Biochemist: The site is a helical surface where greasy side chains lie among glutamates and glutamines, so a binder has to cover hydrocarbon without stranding polar groups. The target is a YlbF family regulator from Staphylococcus aureus, and the binder is a nanobody.

Target: MDTIKTYQQIEAQIHQNQTIKTKMDMLKKHQKQAVNFQNYGKQNALEQSEHTIQSIEAEINTLPIVEQFQTSQYEANQLLKMFVSTMETRLNDHNKAKHSD

Starting nanobody: EVQLVESGGGLVQAGGSLRLSCAASGFTVSGYYMTWYRQAPGKEREWVAAIGVGGNTVYADSVKGRFTISRDNSKNTVYLQMNSLKPEDTAVYYCNVRRGFFGTGSGNYWGQGTQVTVSS

This is the structural model for those sequences.
Amino acid sequence: MDTIKTYQQIEAQIHQNQTIKTKMDMLKKHQKQAVNFQNYGKQNALEQSEHTIQSIEAEINTLPIVEQFQTSQYEANQLLKMFVSTMETRLNDHNKAKHSD
Amino acid sequence: EVQLVESGGGLVQAGGSLRLSCAASGFTVSGYYMTWYRQAPGKEREWVAAIGVGGNTVYADSVKGRFTISRDNSKNTVYLQMNSLKPEDTAVYYCNVRRGFFGTGSGNYWGQGTQVTVSS
């Protein structure tokens, strides 16, 4: 349970992080521009937008809190899958033991 | 265009080793979280290992100590070294990159997969 609590604490910090918010807003702007360039066949502008998008994505991915989030997300998800699988097994065993339902 | 191409799968006896490769194009692997997943017949796809931008790695408990994820930025390629293979490691292995953050972005990109079969 400490793993899930850690994940929730990191997630909350990310939602309050102004640097991440600013970079996400920049990313959305360039993604929207890229769709327009693609729709109008502007290949050179599309390639420039894609390079900018990837630069912003890499900047976000290098942030220590984002790295902590990715790690905690995998660990928390693995724990939740184990918990759900255990509960499903116990429910199935209980239902099979019942003679009438 | 983002593309991922897995290779290196095959048939191997239990206790053996394989190294999988994921060649990437359309993006630079060093800027993203790169992940290996696997899917055995009749089962859900499960994550196996991930490598972050800073080189930090994380593994599923079932493979920890036996598998190693790494990358070679000069070849834009991610690897999965699989040692002490067991029959339960038999699956199609997929390379993955995620280009979405917190409910935004374009989502997950997958390769076609490479088959790993471990015989007893």

Structural biologist: Every structure and change in binding here comes from computation, with nothing measured at the bench. Numbering runs sequentially along each chain. At the start, the binder's CDR1 follows the target from Gln54 to Gln70, CDR2 and the framework meet around target Tyr74, and CDR3 reaches both acidic and hydrophobic patches. Each mutant is built on and compared with the best design so far, the incumbent.

Biochemist: I'm thinking about Tyr59→Phe with Arg99→Gly in the binder. Worth it?

Structural biologist: Probably not; binding is predicted to fall sharply, and no reliable complex emerges. Tyr59 in CDR2 only grazes target Gln78, whereas Arg99 in CDR3 forms salt bridges with target Glu50 and Glu57. Losing that charge is the likelier cause, though the swaps come together.

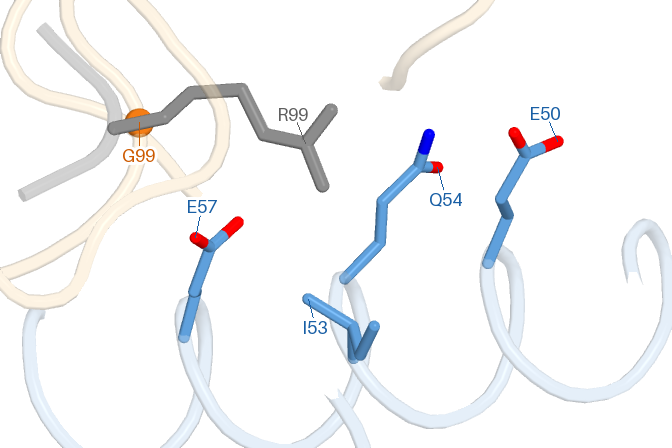
Arg99→Gly near target Glu50, Ile53, Gln54 and Glu57, with the old side chain gray, the new one orange and target residues blue. The close-ups each come from a single predicted structure, whose polar contacts are dashed; a bond that most other predictions lack is treated as absent in the text.

Biochemist: Does Thr104→Ile improve or worsen binding?

Structural biologist: Neither; it looks neutral in the prediction. This CDR3 threonine has no consistent partner. Isoleucine reaches target Met24 and Lys28, but that is apparently not enough, and the incumbent stays.

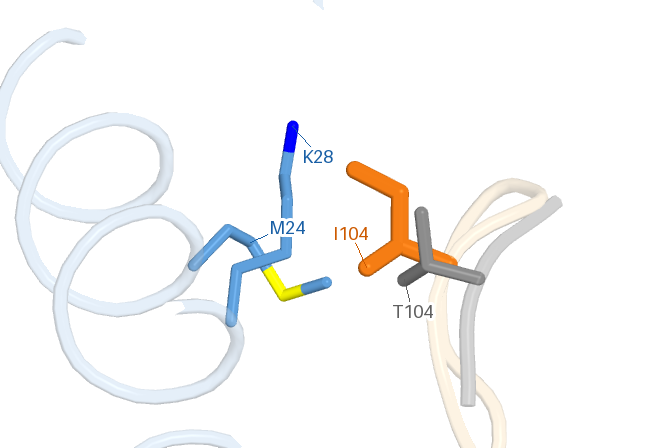
Thr104→Ile beside target Met24 and Lys28.

Biochemist: Is Phe102→Tyr better, worse or the same?

Structural biologist: Better, as modelled, and it becomes the incumbent. Phenylalanine at this CDR3 position rests against target Ile14 and Phe69. Tyrosine keeps Phe69, meets His15 and hydrogen-bonds to Glu11, so it seems suited to a border between greasy and polar surface. The loop also resettles: binder Gly100 gains a backbone hydrogen bond to target Glu57, and Phe101 trades target Leu27 and Asn61 for Ile14 and Val66.

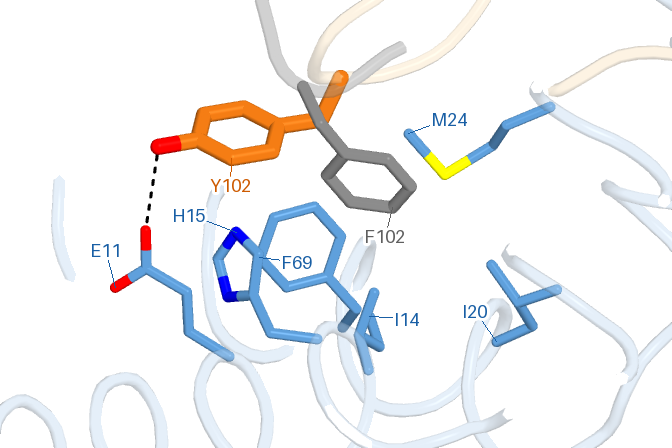
Phe102→Tyr among target Glu11, Ile14, His15, Ile20, Met24 and Phe69.

Biochemist: Does Gly31→Ser with Thr104→Ile weaken the hold?

Structural biologist: No, the predicted hold becomes firmer, and both swaps carry forward. In CDR1, serine keeps glycine's backbone hydrogen bond to target Asn61 and adds contact with Ala58. Thr104 by now touches target Met24, Leu27 and Lys28, and isoleucine offers them more hydrocarbon, although binder Gly105 loses a backbone bond to target Gln31. The isoleucine was neutral alone, but in a different loop, so I can't divide the credit.

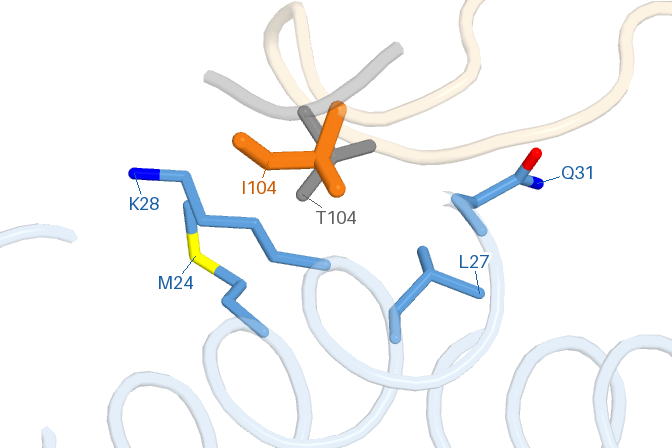
Thr104→Ile beside target Met24, Leu27, Lys28 and Gln31.

Biochemist: Would Tyr102→Phe be worthwhile in this background?

Structural biologist: Probably not; weaker binding is predicted. Tyrosine here hydrogen-bonds to target Glu11 and His15 while touching Met24 and Phe69. Phenylalanine falls back to Ile14 and Phe69. The rings differ only by a hydroxyl, which argues that those polar bonds matter. We keep tyrosine.

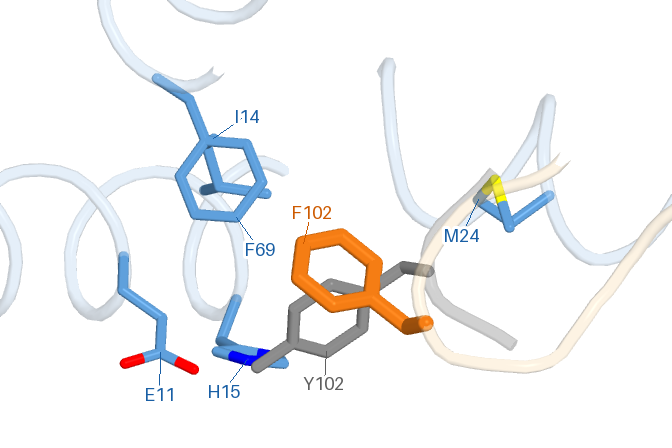
Tyr102→Phe near target Glu11, Ile14, His15, Met24 and Phe69.

Biochemist: Do Arg99→Ser and Phe101→Tyr together help or hurt?

Structural biologist: They hurt predicted binding badly, leaving no trustworthy pose. Serine cannot replace arginine's salt bridges. Phe101 sits in a hydrophobic pocket of target Ile14, Ile20, Met24, Ile60, Val66 and Phe69, where a hydroxyl would probably lack a partner. Either swap could be responsible.

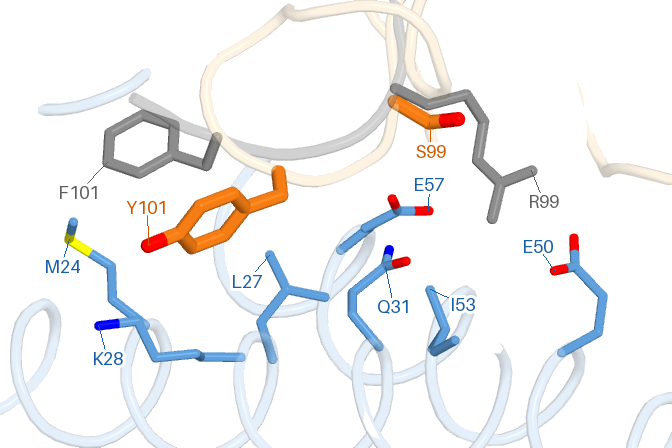
Phe101→Tyr and Arg99→Ser laid onto the earlier design's pose, with target Met24, Leu27, Lys28, Gln31, Glu50, Ile53 and Glu57.

Biochemist: How does Tyr33→Asn compare with the incumbent?

Structural biologist: About the same in the prediction, so it isn't adopted. The CDR1 tyrosine lies against target Glu67 and Gln70 and hydrogen-bonds to the Glu67 backbone. Asparagine touches Gln70 and Tyr74 instead, while binder Gly54 and Asn56 pick up backbone bonds to Glu67. Those may offset the missing ring and some lost contacts around target Tyr74, Gln78 and Lys81.

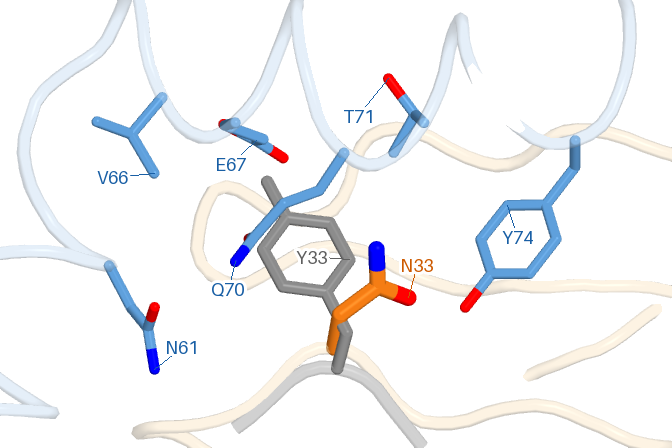
Tyr33→Asn near target Asn61, Val66, Glu67, Gln70, Thr71 and Tyr74.

Biochemist: Does Phe101→Tyr with Tyr102→Asn loosen the grip?

Structural biologist: Yes, the computed grip is reduced. Of the whole target pocket, Tyr101 retains only Met24, and Asn102 finds no stable partner, giving up the bonds to Glu11 and His15. Both positions lose contacts, so neither takes the blame alone. A pose survives with Tyr101 here, which suggests that losing Arg99 contributed to the earlier collapse.

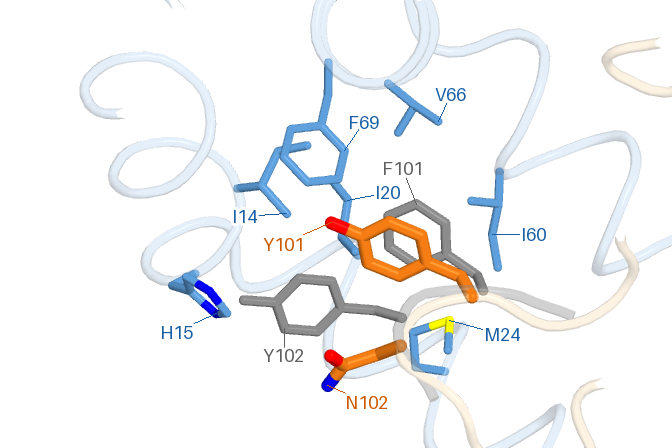
Phe101→Tyr and Tyr102→Asn near target Ile14, His15, Ile20, Met24, Ile60, Val66 and Phe69.

Biochemist: Is there anything to gain from Val53→Ser with Arg98→Thr?

Structural biologist: Not for binding; no real change is expected, and the incumbent stands. Valine in CDR2 touches target Asn61 and Thr62; serine keeps Thr62 and hydrogen-bonds to the Asn61 backbone. In CDR3, threonine drops arginine's bond to target Gln70. Binder Gly54 and Asn56 again bond to target Glu67, so gains may be balancing losses.

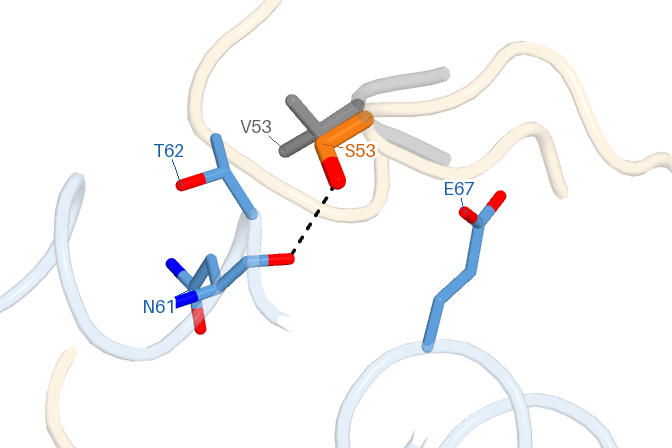
Val53→Ser beside target Asn61, Thr62 and Glu67.

Biochemist: Does Tyr33→Arg make binding stronger or weaker?

Structural biologist: Far weaker, by prediction, with no credible placement of the binder. The ring's contacts with target Glu67 and Gln70 go, but asparagine gets by without a ring, so the old contacts don't explain this. Perhaps a long, charged side chain fits poorly here, even with a glutamate nearby.

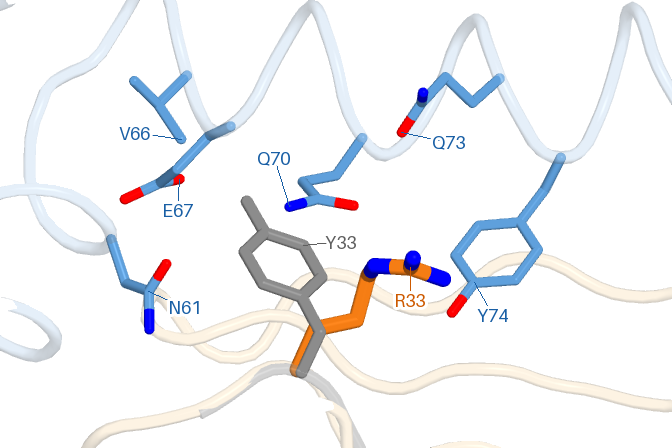
Tyr33→Arg laid onto the earlier design's pose, with target Asn61, Val66, Glu67, Gln70, Gln73 and Tyr74.

Biochemist: Where does the mutant with Tyr32→Ala and Ile104→Pro stand?

Structural biologist: Much worse in the modelling, which cannot settle on a complex. Tyr32 in CDR1 rests against target Glu57 and hydrogen-bonds to it, and alanine has neither ring nor hydroxyl. Proline replaces the side chain covering target Met24, Leu27 and Lys28, and may bend CDR3. The effects can't be separated.

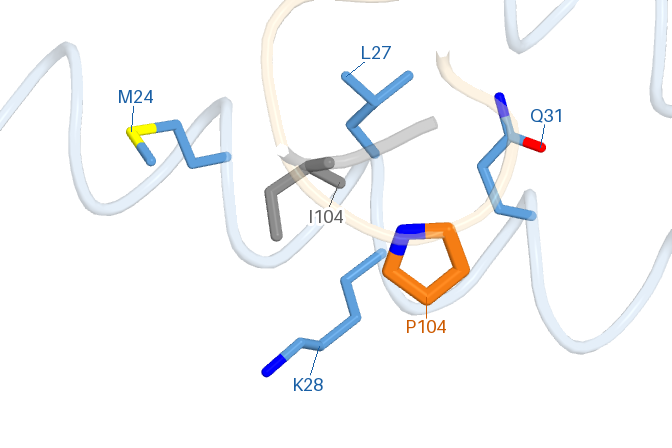
Ile104→Pro laid onto the earlier design's pose, with target Met24, Leu27, Lys28 and Gln31.

Biochemist: Does Gly105→Arg reduce the hold on the target?

Structural biologist: Yes, the predicted hold is reduced, so glycine stays. This CDR3 glycine just brushes target Gln31. Arginine lies against Gln31 and Val35, but binder Arg45, Val53 and Asp61 lose contacts with target Lys81, Thr62 and Gln78, respectively. The bulk may nudge the whole nanobody, though similar losses occur in neutral mutants.

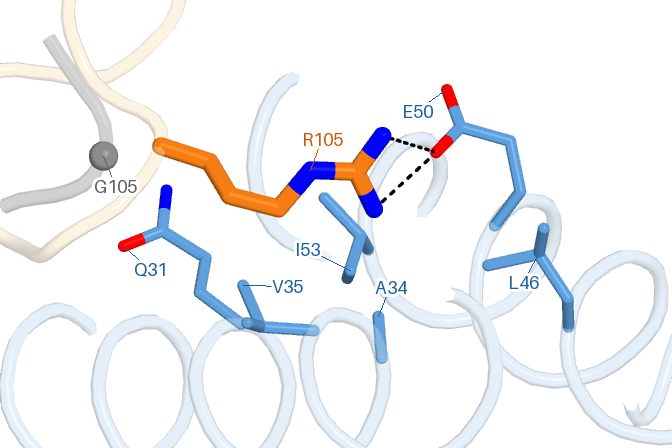
Gly105→Arg near target Gln31, Ala34, Val35, Leu46, Glu50 and Ile53.

Biochemist: Is Tyr59→Met worth making?

Structural biologist: Not for binding; the prediction hardly moves, and tyrosine remains. Either side chain only skims target Gln78, and neighboring binder Val58 loses contact with target Tyr74 at no evident cost. That tolerance supports Arg99 as the costly loss when Tyr59 and Arg99 changed together.

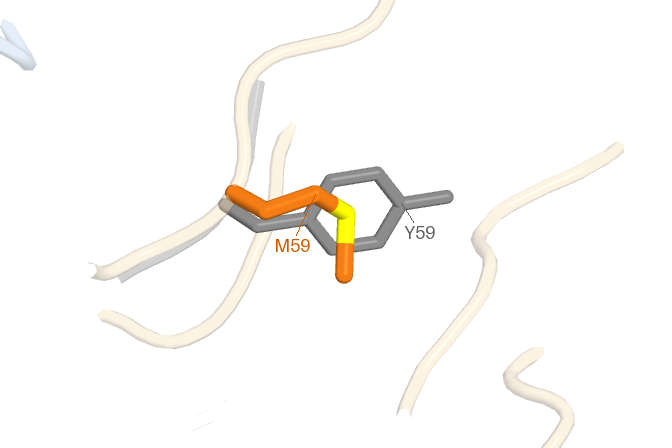
Tyr59→Met, with no target residue close enough to be drawn.

Biochemist: Does Tyr33→Trp improve or worsen binding?

Structural biologist: It improves predicted binding and gives a new incumbent. Tryptophan gives up the hydrogen bond to the target's Glu67 backbone, but keeps contact with Glu67 and Gln70 and extends to Thr71 and Tyr74. With asparagine neutral and arginine very poor, I infer that this spot tolerates uncharged side chains and rewards broad, flat coverage.

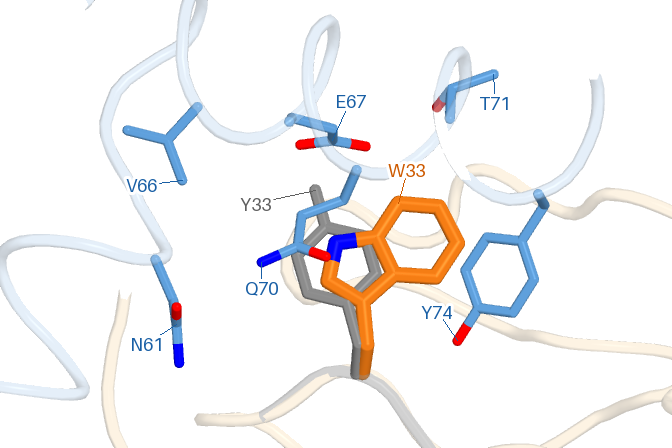
Tyr33→Trp near target Asn61, Val66, Glu67, Gln70, Thr71 and Tyr74.

Biochemist: Is Arg99→Leu with Gly100→Glu better, worse or the same?

Structural biologist: Far worse, computationally, with no dependable binding pose. Leucine cannot pair with target Glu50 and Glu57. Gly100 bonds to Glu57 through its backbone, so glutamate there would bring like charges together. Every mutant lacking Arg99 collapses, although each carries another swap too.

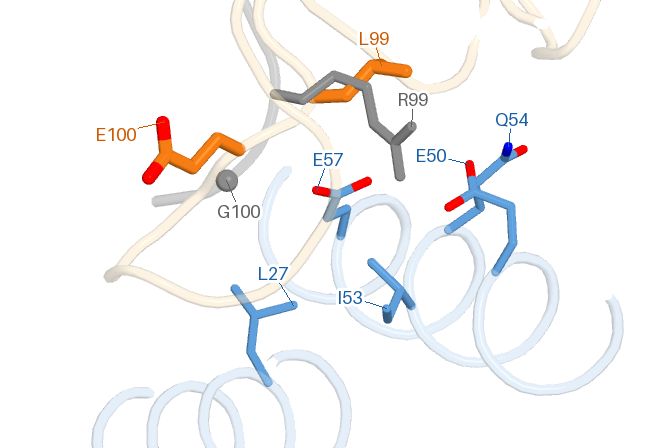
Arg99→Leu and Gly100→Glu laid onto the earlier design's pose, with target Leu27, Glu50, Ile53, Gln54 and Glu57.

Biochemist: Does Ser31→Thr weaken the hold?

Structural biologist: No, the modelled hold is essentially unaffected. Both residues touch target Ala58 and bond to Asn61 through the backbone. The extra methyl finds no new partner, and serine stays.

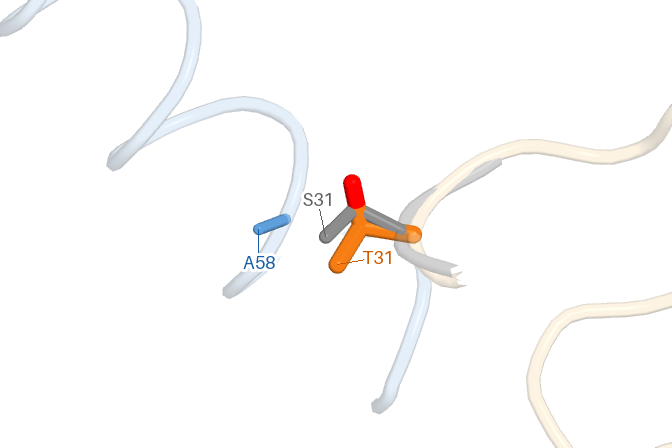
Ser31→Thr beside target Ala58.

Biochemist: Which design comes out best overall?

Structural biologist: The one combining Gly31→Ser, Tyr33→Trp, Phe102→Tyr and Thr104→Ile. It is predicted to bind far better than the start, with a confidently modelled interface.

Its sequence: EVQLVESGGGLVQAGGSLRLSCAASGFTVSSYWMTWYRQAPGKEREWVAAIGVGGNTVYADSVKGRFTISRDNSKNTVYLQMNSLKPEDTAVYYCNVRRGFYGIGSGNYWGQGTQVTVSS

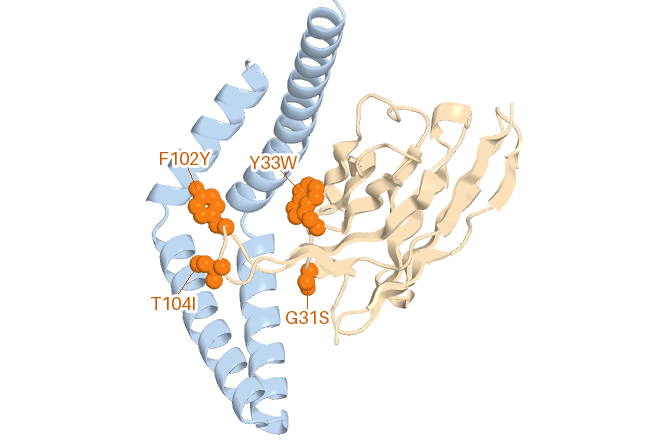
The whole final complex, target pale blue and binder pale orange, with side chains that differ from the start as orange spheres.

Biochemist: So what does this target want from a binder?

Structural biologist: The predictions favor a CDR3 with a positive charge at 99 for target Glu50 and Glu57, a purely hydrophobic ring at 101 for the greasy pocket, and tyrosine at 102, its hydroxyl reaching target Glu11 and His15. Isoleucine at 104 suits target Met24 and Leu27, though it shows no benefit alone. In CDR1 they favor serine or threonine at 31, retaining Tyr32 against target Glu57, and tryptophan at 33 spanning target Glu67 to Tyr74. Binder positions 53, 59 and 98 seem more forgiving.

They disfavor arginine at 33 or 105 and removing the hydroxyl at 102. From paired swaps, and so less certainly, they also argue against losing Arg99 or Tyr32, an acid at 100, a hydroxyl at 101 and proline at 104.